A lysine on one strand of the target, a CENP-V/GFA domain-containing protein, sits between opposite charges: a glutamate and another lysine, both from the light chain of an antibody Fv. Nearby, the antibody's heavy-chain loops meet a patch of hydrophobic side chains.

Target sequence: MTTETYKGSCHCGAVRFEVRTALTPAGRCNCSLCRRKGALMTPMIDVADVKIVSGEESLTLYQFNTRTAKHYFCKHCGIYPFHQTRKAPNLWRANIGCLDGVDPYALEAGVADGASLSVLEDA

Starting antibody: VH: EVQLVQSGAEVKKPGESLKISCKGSGYYLDNYNMGWVRQMPGKGLEWMGDINLENSETYYSEKFKVQVTISADKSISTAYLQWSSLKASDTAMYYCARQSIGFLGLLRYWGQGTLVTVSS VL: DIVMTQTPLSLSVTPGQPASISCRSSQSLLDSKGKNLLHWYLQKPGQSPQLLIYEASDRYEGVPDRFSGSGSGTDFTLKISRVEAEDVGVYYCMQSLQRPYTFGQGTKVEIK

The two are predicted to dock like this:
């Protein structure tokens, strides 16, 4: 599992970013949000390895349930480039489909069971 | 658009307290550092310290750590710079400047500055 | 603390001529990822500082290509290929390798 730097963007180009990450294990979560967005996500990345090059003003935020995870979307084209995980504020994941030079359909995808973990009591 | 808006200019006397603010808008990201930069009249830029808006971790340059308090209220995306007892030597322009995610210490966005004048 | 030294401290340039500003650090500014954590800012008269160049050589969005940054380790240079009237101000280098982050003394650029 090799960590490399990838450039990425939403579809319209308003949000441009870079991530230093491995691509495997790649996965999809089966929680109510993730099953609708359908994005194949990187492993967890420390936020220090996420650079938002341009377009912070084009990002909108969605939160649900405990409102701990932060789900970001491009407000213009609706693409989901990355999120802040529920596990920790510094642990993020990026949408592999947004990364330049990567074919998400060529990667083996796992399923994370988010349905059983999507509702955590506050503690 | 990303904006940092600082509180207005202040004219104070030595010994008075002061708290100035820097409010960010136009973005939803909150895991970043907000820094404070001093510019004394006719002088260069001095980095004073910063605060992480997510967890309130602070760092002070040694020169400033007993002179000021840096704090934040993340619910309103606002950072503060505070003196308990101003001195005439605190007369300066104070800028807030925000780091971009993933660009360690890079001051991408700047406030308009708050002029603090301390005179007897 | 990392000491940042700029030369010259003042520069008077004929319009259309090149300008060059040197910044030297007391220790290497390369991080573990191979990036030089050295940034250049311009403070135009009466304005807040603005970012020009980040990570030694990358131009910030909207910065004209007559501005270029170069160097690595301890020695860095900002070049303006053809100085224009709107380029007047004070230029600062800054390191962000480690806290406390430190600026150079500034280089005042004037048109003569």
């Amino acid at each position: 599992m090799t960590t490399e730097t990838y450039k990425g963007s939403c579809h319209c180009g308003a949000v441009r970013f870079e991530v230093r990450t491995a691509l495997t294990p790649a996965g999809r979560c089966n929680c109510s949000l993730c099953r609708r967005k359908g994005a194949l996500m990187t492993p967890m990345i420390d936020v220090a390895d996420v650079k938002i090059v341009s377009g912070e003003e084009s990002l909108t935020l969605y939160q649900f349930n405990t409102r701990t995870a932060k789900h970001y979307f491009c407000k213009h084209c609706g693409i989901y480039p990355f999120h802040q995980t529920r596990k920790a504020p510094n642990l993020w994941r990026a949408n592999i489909g947004c990364l330049d030079g990567v074919d998400p359909y060529a990667l083996e995808a796992g399923v994370a069971d988010g349905a059983s973990l999507s509702v955590l009591e506050d503690a | 658009e990303v904006q940092l808006v600082q509180s207005g200019a202040e004219v104070k006397k030595p010994g008075e307290s002061l708290k100035i603010s820097c409010k960010g808008s136009g973005y939803y990201l909150d895991n970043y550092n907000m820094g404070w930069v001093r510019q004394m009249p006719g002088k260069g830029l001095e980095w004073m310290g910063d605060i992480n808006l997510e967890n309130s971790e602070t760092y002070y340059s040694e020169k400033f750590k007993v002179q000021v308090t840096i704090s934040a209220d993340k619910s309103i995306s606002t950072a503060y710079l505070q003196w308990s007892s101003l001195k005439a030597s605190d007369t300066a322009m104070y800028y807030c400047a925000r780091q971009s995610i993933g660009f360690l210490g890079l001051l991408r966005y700047w406030g308009q500055g708050t002029l603090v004048t301390v005179s007897s | 603390d990392i000491v940042m030294t700029q030369t010259p401290l003042s520069l008077s340039v004929t319009p259309g001529q090149p300008a060059s500003i040197s910044c030297r650090s007391s220790q290497s500014l390369l991080d573990s990822k191979g990036k030089n954590l050295l940034h250049w800012y311009l403070q135009k008269p009466g304005q807040s500082p603005q970012l020009l160049i980040y990570e030694a050589s990358d131009r910030y969005e909207g910065v004209p290509d007559r501005f270029s940054g170069s160097g690595s380790g301890t020695d860095f240079t900002l070049k303006i290929s053809r100085v224009e009237a709107e380029d007047v101000g004070v230029y600062y280098c800054m390191q962000s390798l480690q806290r406390p982050y430190t600026f150079g003394q500034g280089t005042k650029v004037e048109i003569k």

Numbering runs sequentially along each chain, without an antibody numbering scheme. All structures here are modeled, and every effect on binding is an estimate that no experiment has tested. Each variant is built on the baseline, the best design so far.

## Heavy-chain Tyr28Met

Could Tyr28Met give the antibody a tighter hold on the target? No, the predicted hold stays similar, and the baseline stands. In CDR-H1, the tyrosine rests against target Thr60 and Leu61. Methionine keeps only the Leu61 contact, which suggests that the aromatic ring is dispensable.

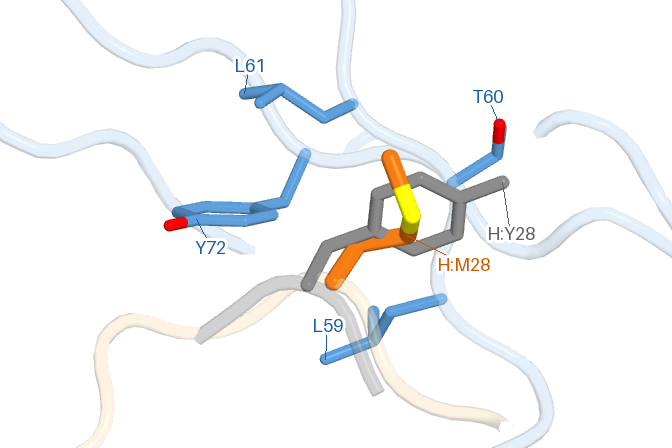
Heavy-chain Tyr28Met, with the old side chain in gray, the new one in orange, and target Leu59, Thr60, Leu61 and Tyr72 in blue. In every panel, a dashed line is a polar contact in that particular model; a bond that most other predictions lack is treated as absent in the text.

## Heavy-chain Tyr27His/Tyr28Ile

Is Tyr27His/Tyr28Ile worse at binding than the baseline? No, they are predicted to be comparable, and neither mutation is kept. Heavy-chain position 27 grazes target Glu56 with either side chain. Isoleucine adds contacts with target Leu59 and Tyr72, and heavy-chain Ser100 gains a hydrogen bond to Glu56, yet these bring no clear benefit.

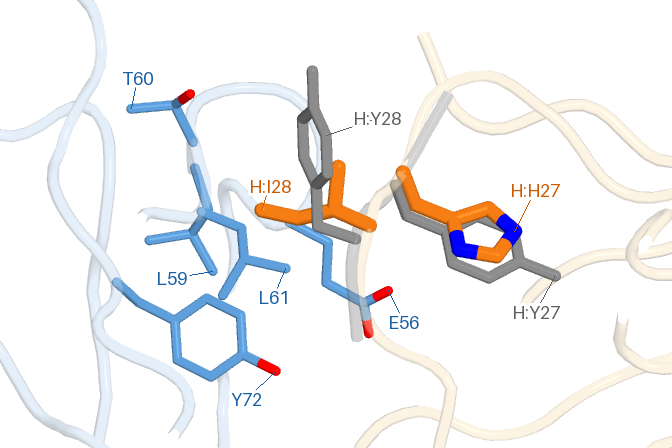
Heavy-chain Tyr27His/Tyr28Ile with target Glu56, Leu59, Thr60, Leu61 and Tyr72.

## Heavy-chain Glu54Pro

True or false: Glu54Pro binds less tightly than the baseline? True, it is predicted to bind less tightly, and it is dropped. This CDR-H2 glutamate forms a salt bridge with target Lys70 and lies against Pro89. Proline, which cannot be placed reliably, removes the charge and restricts the backbone, and either could matter.

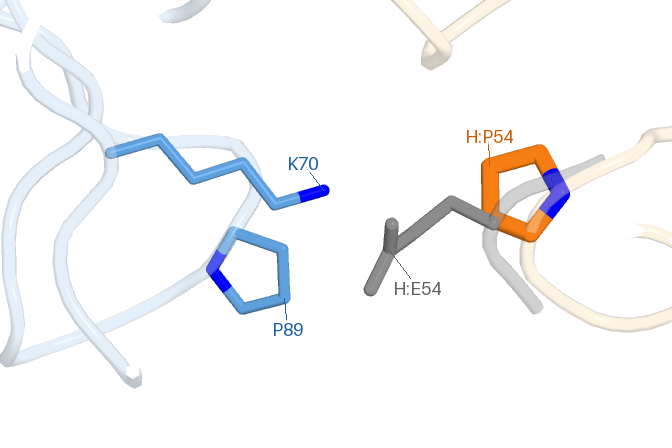
Heavy-chain Glu54Pro with target Lys70 and Pro89.

## Light-chain Lys35His/Glu55His

Is Lys35His/Glu55His likely to strengthen binding? No, it is expected to weaken it, so the baseline stays. Light-chain Lys35 in CDR-L1 and Glu55 in CDR-L2 are the two charges beside target Lys51. Neither histidine finds a clear position. Losing the glutamate's salt bridge probably outweighs any relief of repulsion between the lysines.

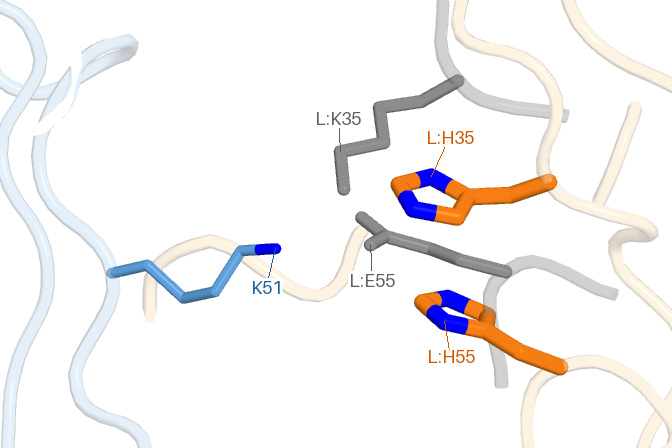
Light-chain Lys35His/Glu55His with target Lys51.

## Heavy-chain Phe103Ile/light-chain Glu55Gln

Is Phe103Ile/Glu55Gln a gain-of-affinity pair? No, predicted affinity falls sharply, and the pair is discarded. The CDR-H3 phenylalanine covers target Lys51 and Val53, while the glutamate pairs with that lysine's charge. Both replacements are poorly defined in the model. Removing the broad ring and the charge together may leave Lys51 without a suitable partner.

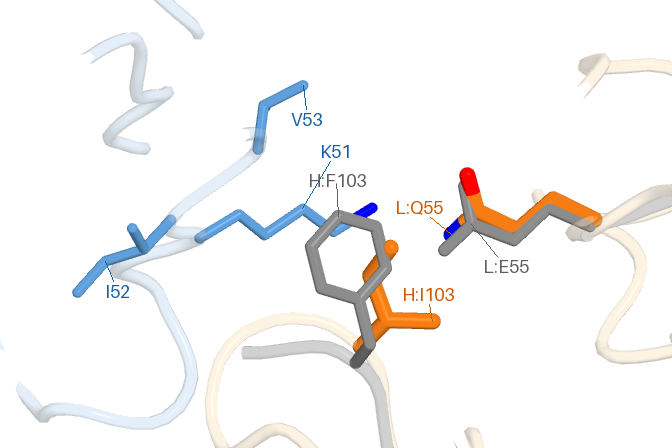
Heavy-chain Phe103Ile/light-chain Glu55Gln, laid onto the baseline's pose, with target Lys51, Ile52 and Val53.

## Heavy-chain Leu29Arg/Asn31Leu

What does Leu29Arg/Asn31Leu do to complex formation? It is predicted to disfavor it strongly, and the baseline stands. Heavy-chain Leu29 nestles among target Ile52, Glu56, Leu59 and Tyr72, while the asparagine hydrogen-bonds to the backbone of target Pro89. Neither new residue is placed with confidence. Burying arginine's charge in a mostly hydrophobic pocket is a plausible cost, though the mutations are not tested apart.

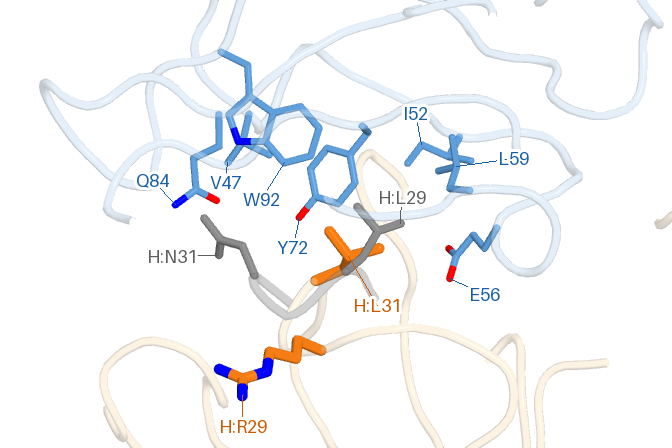
Heavy-chain Leu29Arg/Asn31Leu, laid onto the baseline's pose, with target residues including Ile52, Leu59, Tyr72 and Trp92.

## Heavy-chain Asn31Phe/light-chain Lys35Tyr

Could Asn31Phe/Lys35Tyr tighten the antibody's hold? Yes, the modeled hold is tighter, and this becomes the baseline. Phenylalanine trades the asparagine's hydrogen bond for packing against target Val47, Pro89 and Asn90. Tyrosine lies along target Lys51, replacing a like charge. Both changes could help, apparently enough to tolerate heavy-chain Lys74 now sitting near target Lys70.

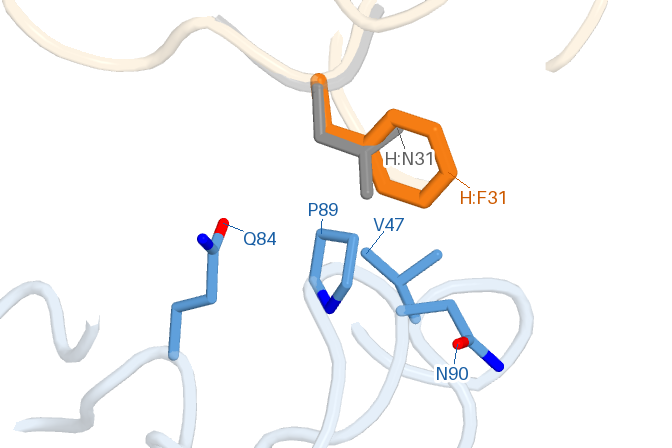
Heavy-chain Asn31Phe with target Val47, Gln84, Pro89 and Asn90.

## Heavy-chain Leu29Trp/Glu54Ile

Is Leu29Trp/Glu54Ile worse at binding than the new baseline? Yes, it is computed to be far worse, and it is dropped. The leucine's pocket now includes target Trp92, and the glutamate leans on target Pro89. Where the replacements sit is uncertain. Tryptophan may be too bulky for the pocket, but losing the glutamate could also contribute.

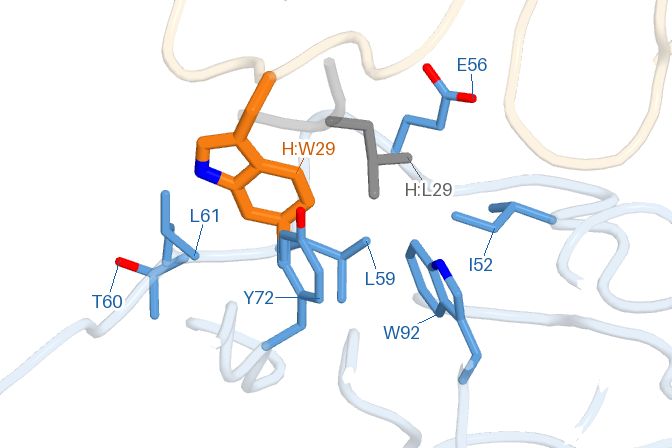
Heavy-chain Leu29Trp with target residues including Ile52, Leu59, Tyr72 and Trp92.

## Heavy-chain Tyr28Leu

True or false: Tyr28Leu binds less tightly than the baseline? True, predicted binding is much weaker, so tyrosine stays. Its contacts with target Thr60 and Leu61 give way to no dependable arrangement. The contacts do not explain why leucine fares so badly when methionine and isoleucine are tolerated in the earlier baseline.

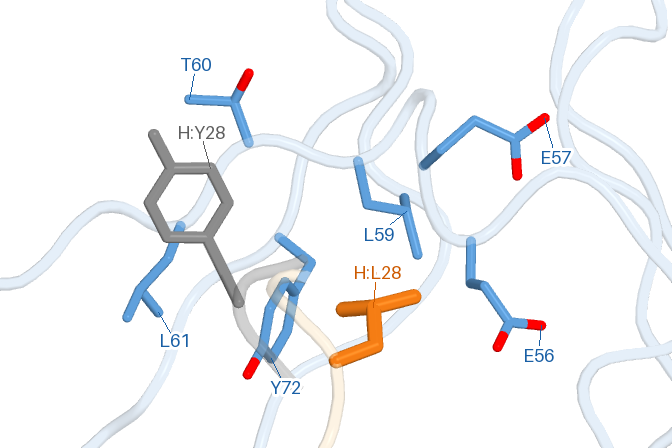
Heavy-chain Tyr28Leu with target residues including Leu59, Thr60, Leu61 and Tyr72.

## Heavy-chain Ile101Val

Is Ile101Val likely to strengthen binding? No, it is expected to weaken it greatly, and it is not kept. This CDR-H3 isoleucine touches target Val47, Val50 and Ile52, and shares a backbone hydrogen bond with Ile52. Valine's placement is unresolved. It is only one carbon smaller, and lost packing alone hardly explains so large an effect.

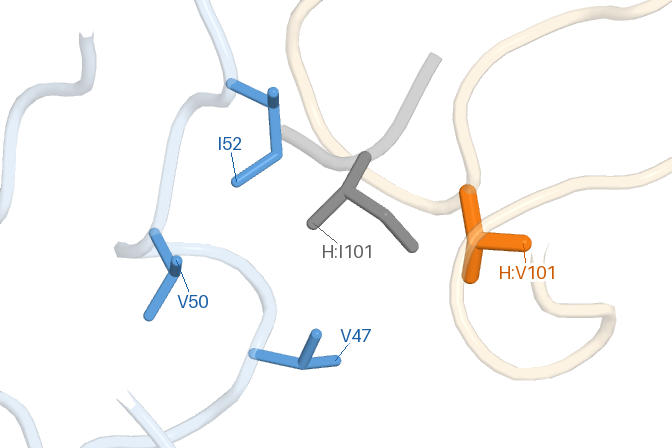
Heavy-chain Ile101Val, laid onto the baseline's pose, with target Val47, Val50 and Ile52.

## Heavy-chain Ser100Glu/Gly102Arg

Does Ser100Glu/Gly102Arg bring a gain in affinity? No, computed affinity drops steeply, and the baseline holds. The serine brushes target Ile52 and Glu56, and the glycine bonds backbone to backbone with target Val50. Neither replacement settles into a clear position. The new glutamate may repel Glu56, or arginine may crowd the closely paired backbones.

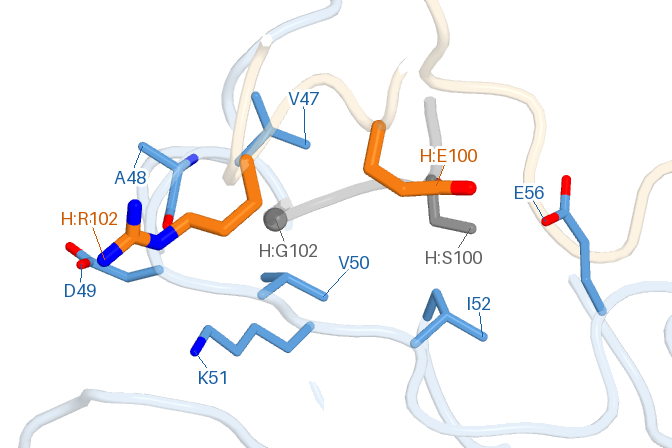
Heavy-chain Ser100Glu/Gly102Arg, laid onto the baseline's pose, with target Val47 through Ile52 and Glu56.

## Heavy-chain Tyr27Phe/Ser100Gly

How does Tyr27Phe/Ser100Gly affect complex formation? It is predicted to leave it about the same, so neither mutation is carried forward. Phenylalanine only skims target Glu56, where tyrosine makes fuller contact, and glycine loses serine's light touch on target Ile52. The backbone of heavy-chain Ile101 gains a hydrogen bond to Glu56, and light-chain Lys33 gains packing against target Asp46 and Ala48. Light-chain Tyr35 leaves target Lys51, while heavy-chain Lys74 moves off target Lys70. These shifts may roughly cancel.

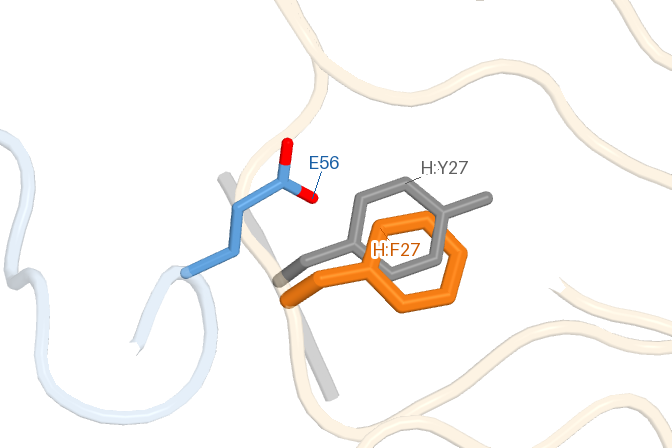
Heavy-chain Tyr27Phe with target Glu56.

## Heavy-chain Tyr28Val

Could Tyr28Val give the antibody a tighter hold? Yes, a tighter hold is predicted, and valine joins the baseline. It contacts target Leu59 and Tyr72 as well as Thr60 and Leu61, although heavy-chain Gly102 loses its hydrogen bond to target Val50. A compact side chain branched near the backbone may fit better than leucine does. Isoleucine reaches the same residues without a gain, but alongside another mutation and in a different baseline.

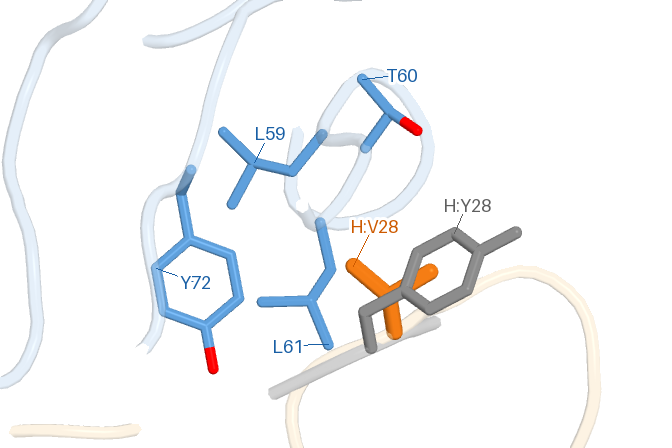
Heavy-chain Tyr28Val with target Leu59, Thr60, Leu61 and Tyr72.

## Heavy-chain Ser100Pro/Ile101Pro

Is Ser100Pro/Ile101Pro worse at binding than the baseline? No, it is predicted to be better, and both prolines are kept. The first grazes target Glu56, as serine does. The second gives up isoleucine's backbone hydrogen bond to target Ile52 and its packing against Ile52 and Trp92, only brushing Val47, Val50, Lys51 and Ile52.

Elsewhere, heavy-chain Tyr27, Leu29 and Phe103 gain packing against target Glu56, Trp92 and Ile52, respectively, while heavy-chain Tyr109 loses its contact with Glu56. The prolines may stiffen CDR-H3 in a shape that seats other residues well. Loop shape could thus matter more than bulk here, which would also fit the Ile101Val result.

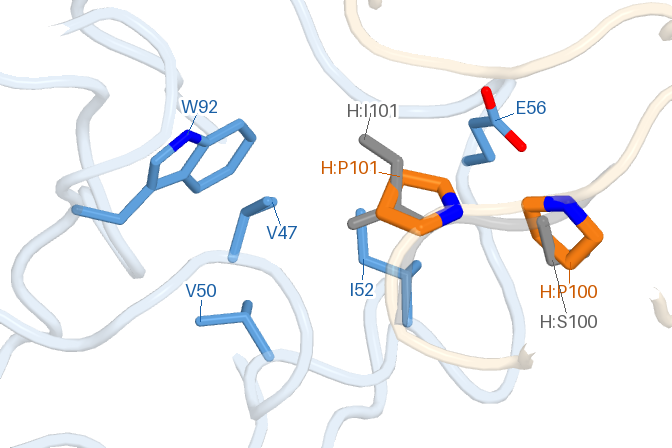
Heavy-chain Ser100Pro/Ile101Pro with target Val47, Val50, Ile52, Glu56 and Trp92.

## Light-chain Glu55Gly

True or false: Glu55Gly binds less tightly than the baseline? True, modeled binding is far weaker, so glutamate stays. The salt bridge to target Lys51 disappears, and glycine makes no consistent contact in its place. This single mutation supports the idea that the charge pair matters, although glycine may also loosen the loop.

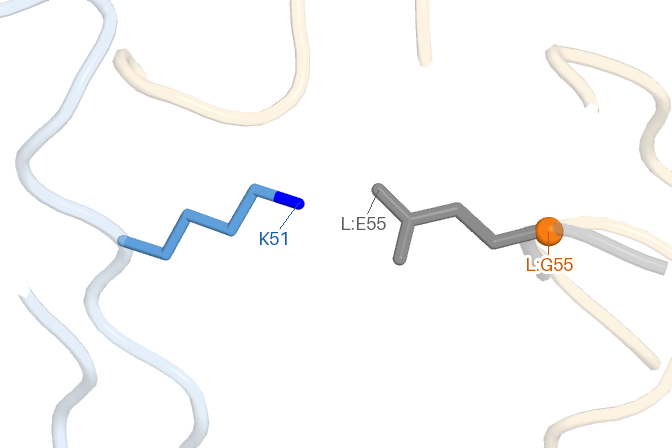
Light-chain Glu55Gly with target Lys51.

## What the predictions favor

The best design combines heavy-chain Tyr28Val/Asn31Phe/Ser100Pro/Ile101Pro with light-chain Lys35Tyr. It is predicted to bind far better than the starting antibody, with a confidently modeled interface.

Final antibody: VH: EVQLVQSGAEVKKPGESLKISCKGSGYVLDFYNMGWVRQMPGKGLEWMGDINLENSETYYSEKFKVQVTISADKSISTAYLQWSSLKASDTAMYYCARQPPGFLGLLRYWGQGTLVTVSS VL: DIVMTQTPLSLSVTPGQPASISCRSSQSLLDSKGYNLLHWYLQKPGQSPQLLIYEASDRYEGVPDRFSGSGSGTDFTLKISRVEAEDVGVYYCMQSLQRPYTFGQGTKVEIK

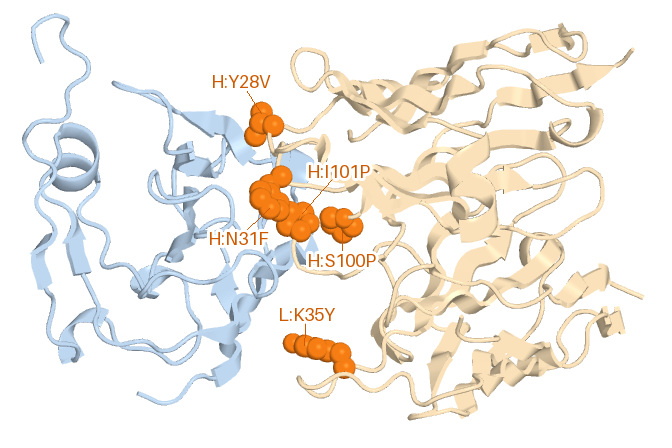
The final complex, with the target in pale blue, the antibody in pale orange and the side chains that differ from the start as orange spheres.

On the heavy chain, the predictions favor hydrophobic residues of particular shapes: valine at 28 against target Leu59 through Leu61 and Tyr72, leucine at 29 in the neighboring pocket, and phenylalanine at 103 over target Lys51 through Val53. Two gains are supported only as pairs: aromatic residues at heavy-chain 31 and light-chain 35, and prolines at heavy-chain 100 and 101.

Around this core, they favor complementary charges, most clearly light-chain Glu55 facing target Lys51, and also heavy-chain Glu54 near target Lys70. Salt bridges from heavy-chain Asp30 and Arg98 and light-chain Lys33 to target Lys70, Glu56 and Asp49, respectively, remain in the final model, though no variant probes them.

The predictions argue against removing either glutamate, and against leucine at heavy-chain 28 or valine at heavy-chain 101, however conservative they look. With less certainty, because the mutations come in pairs, they also disfavor charged or bulky replacements at heavy-chain 29, 100 and 102.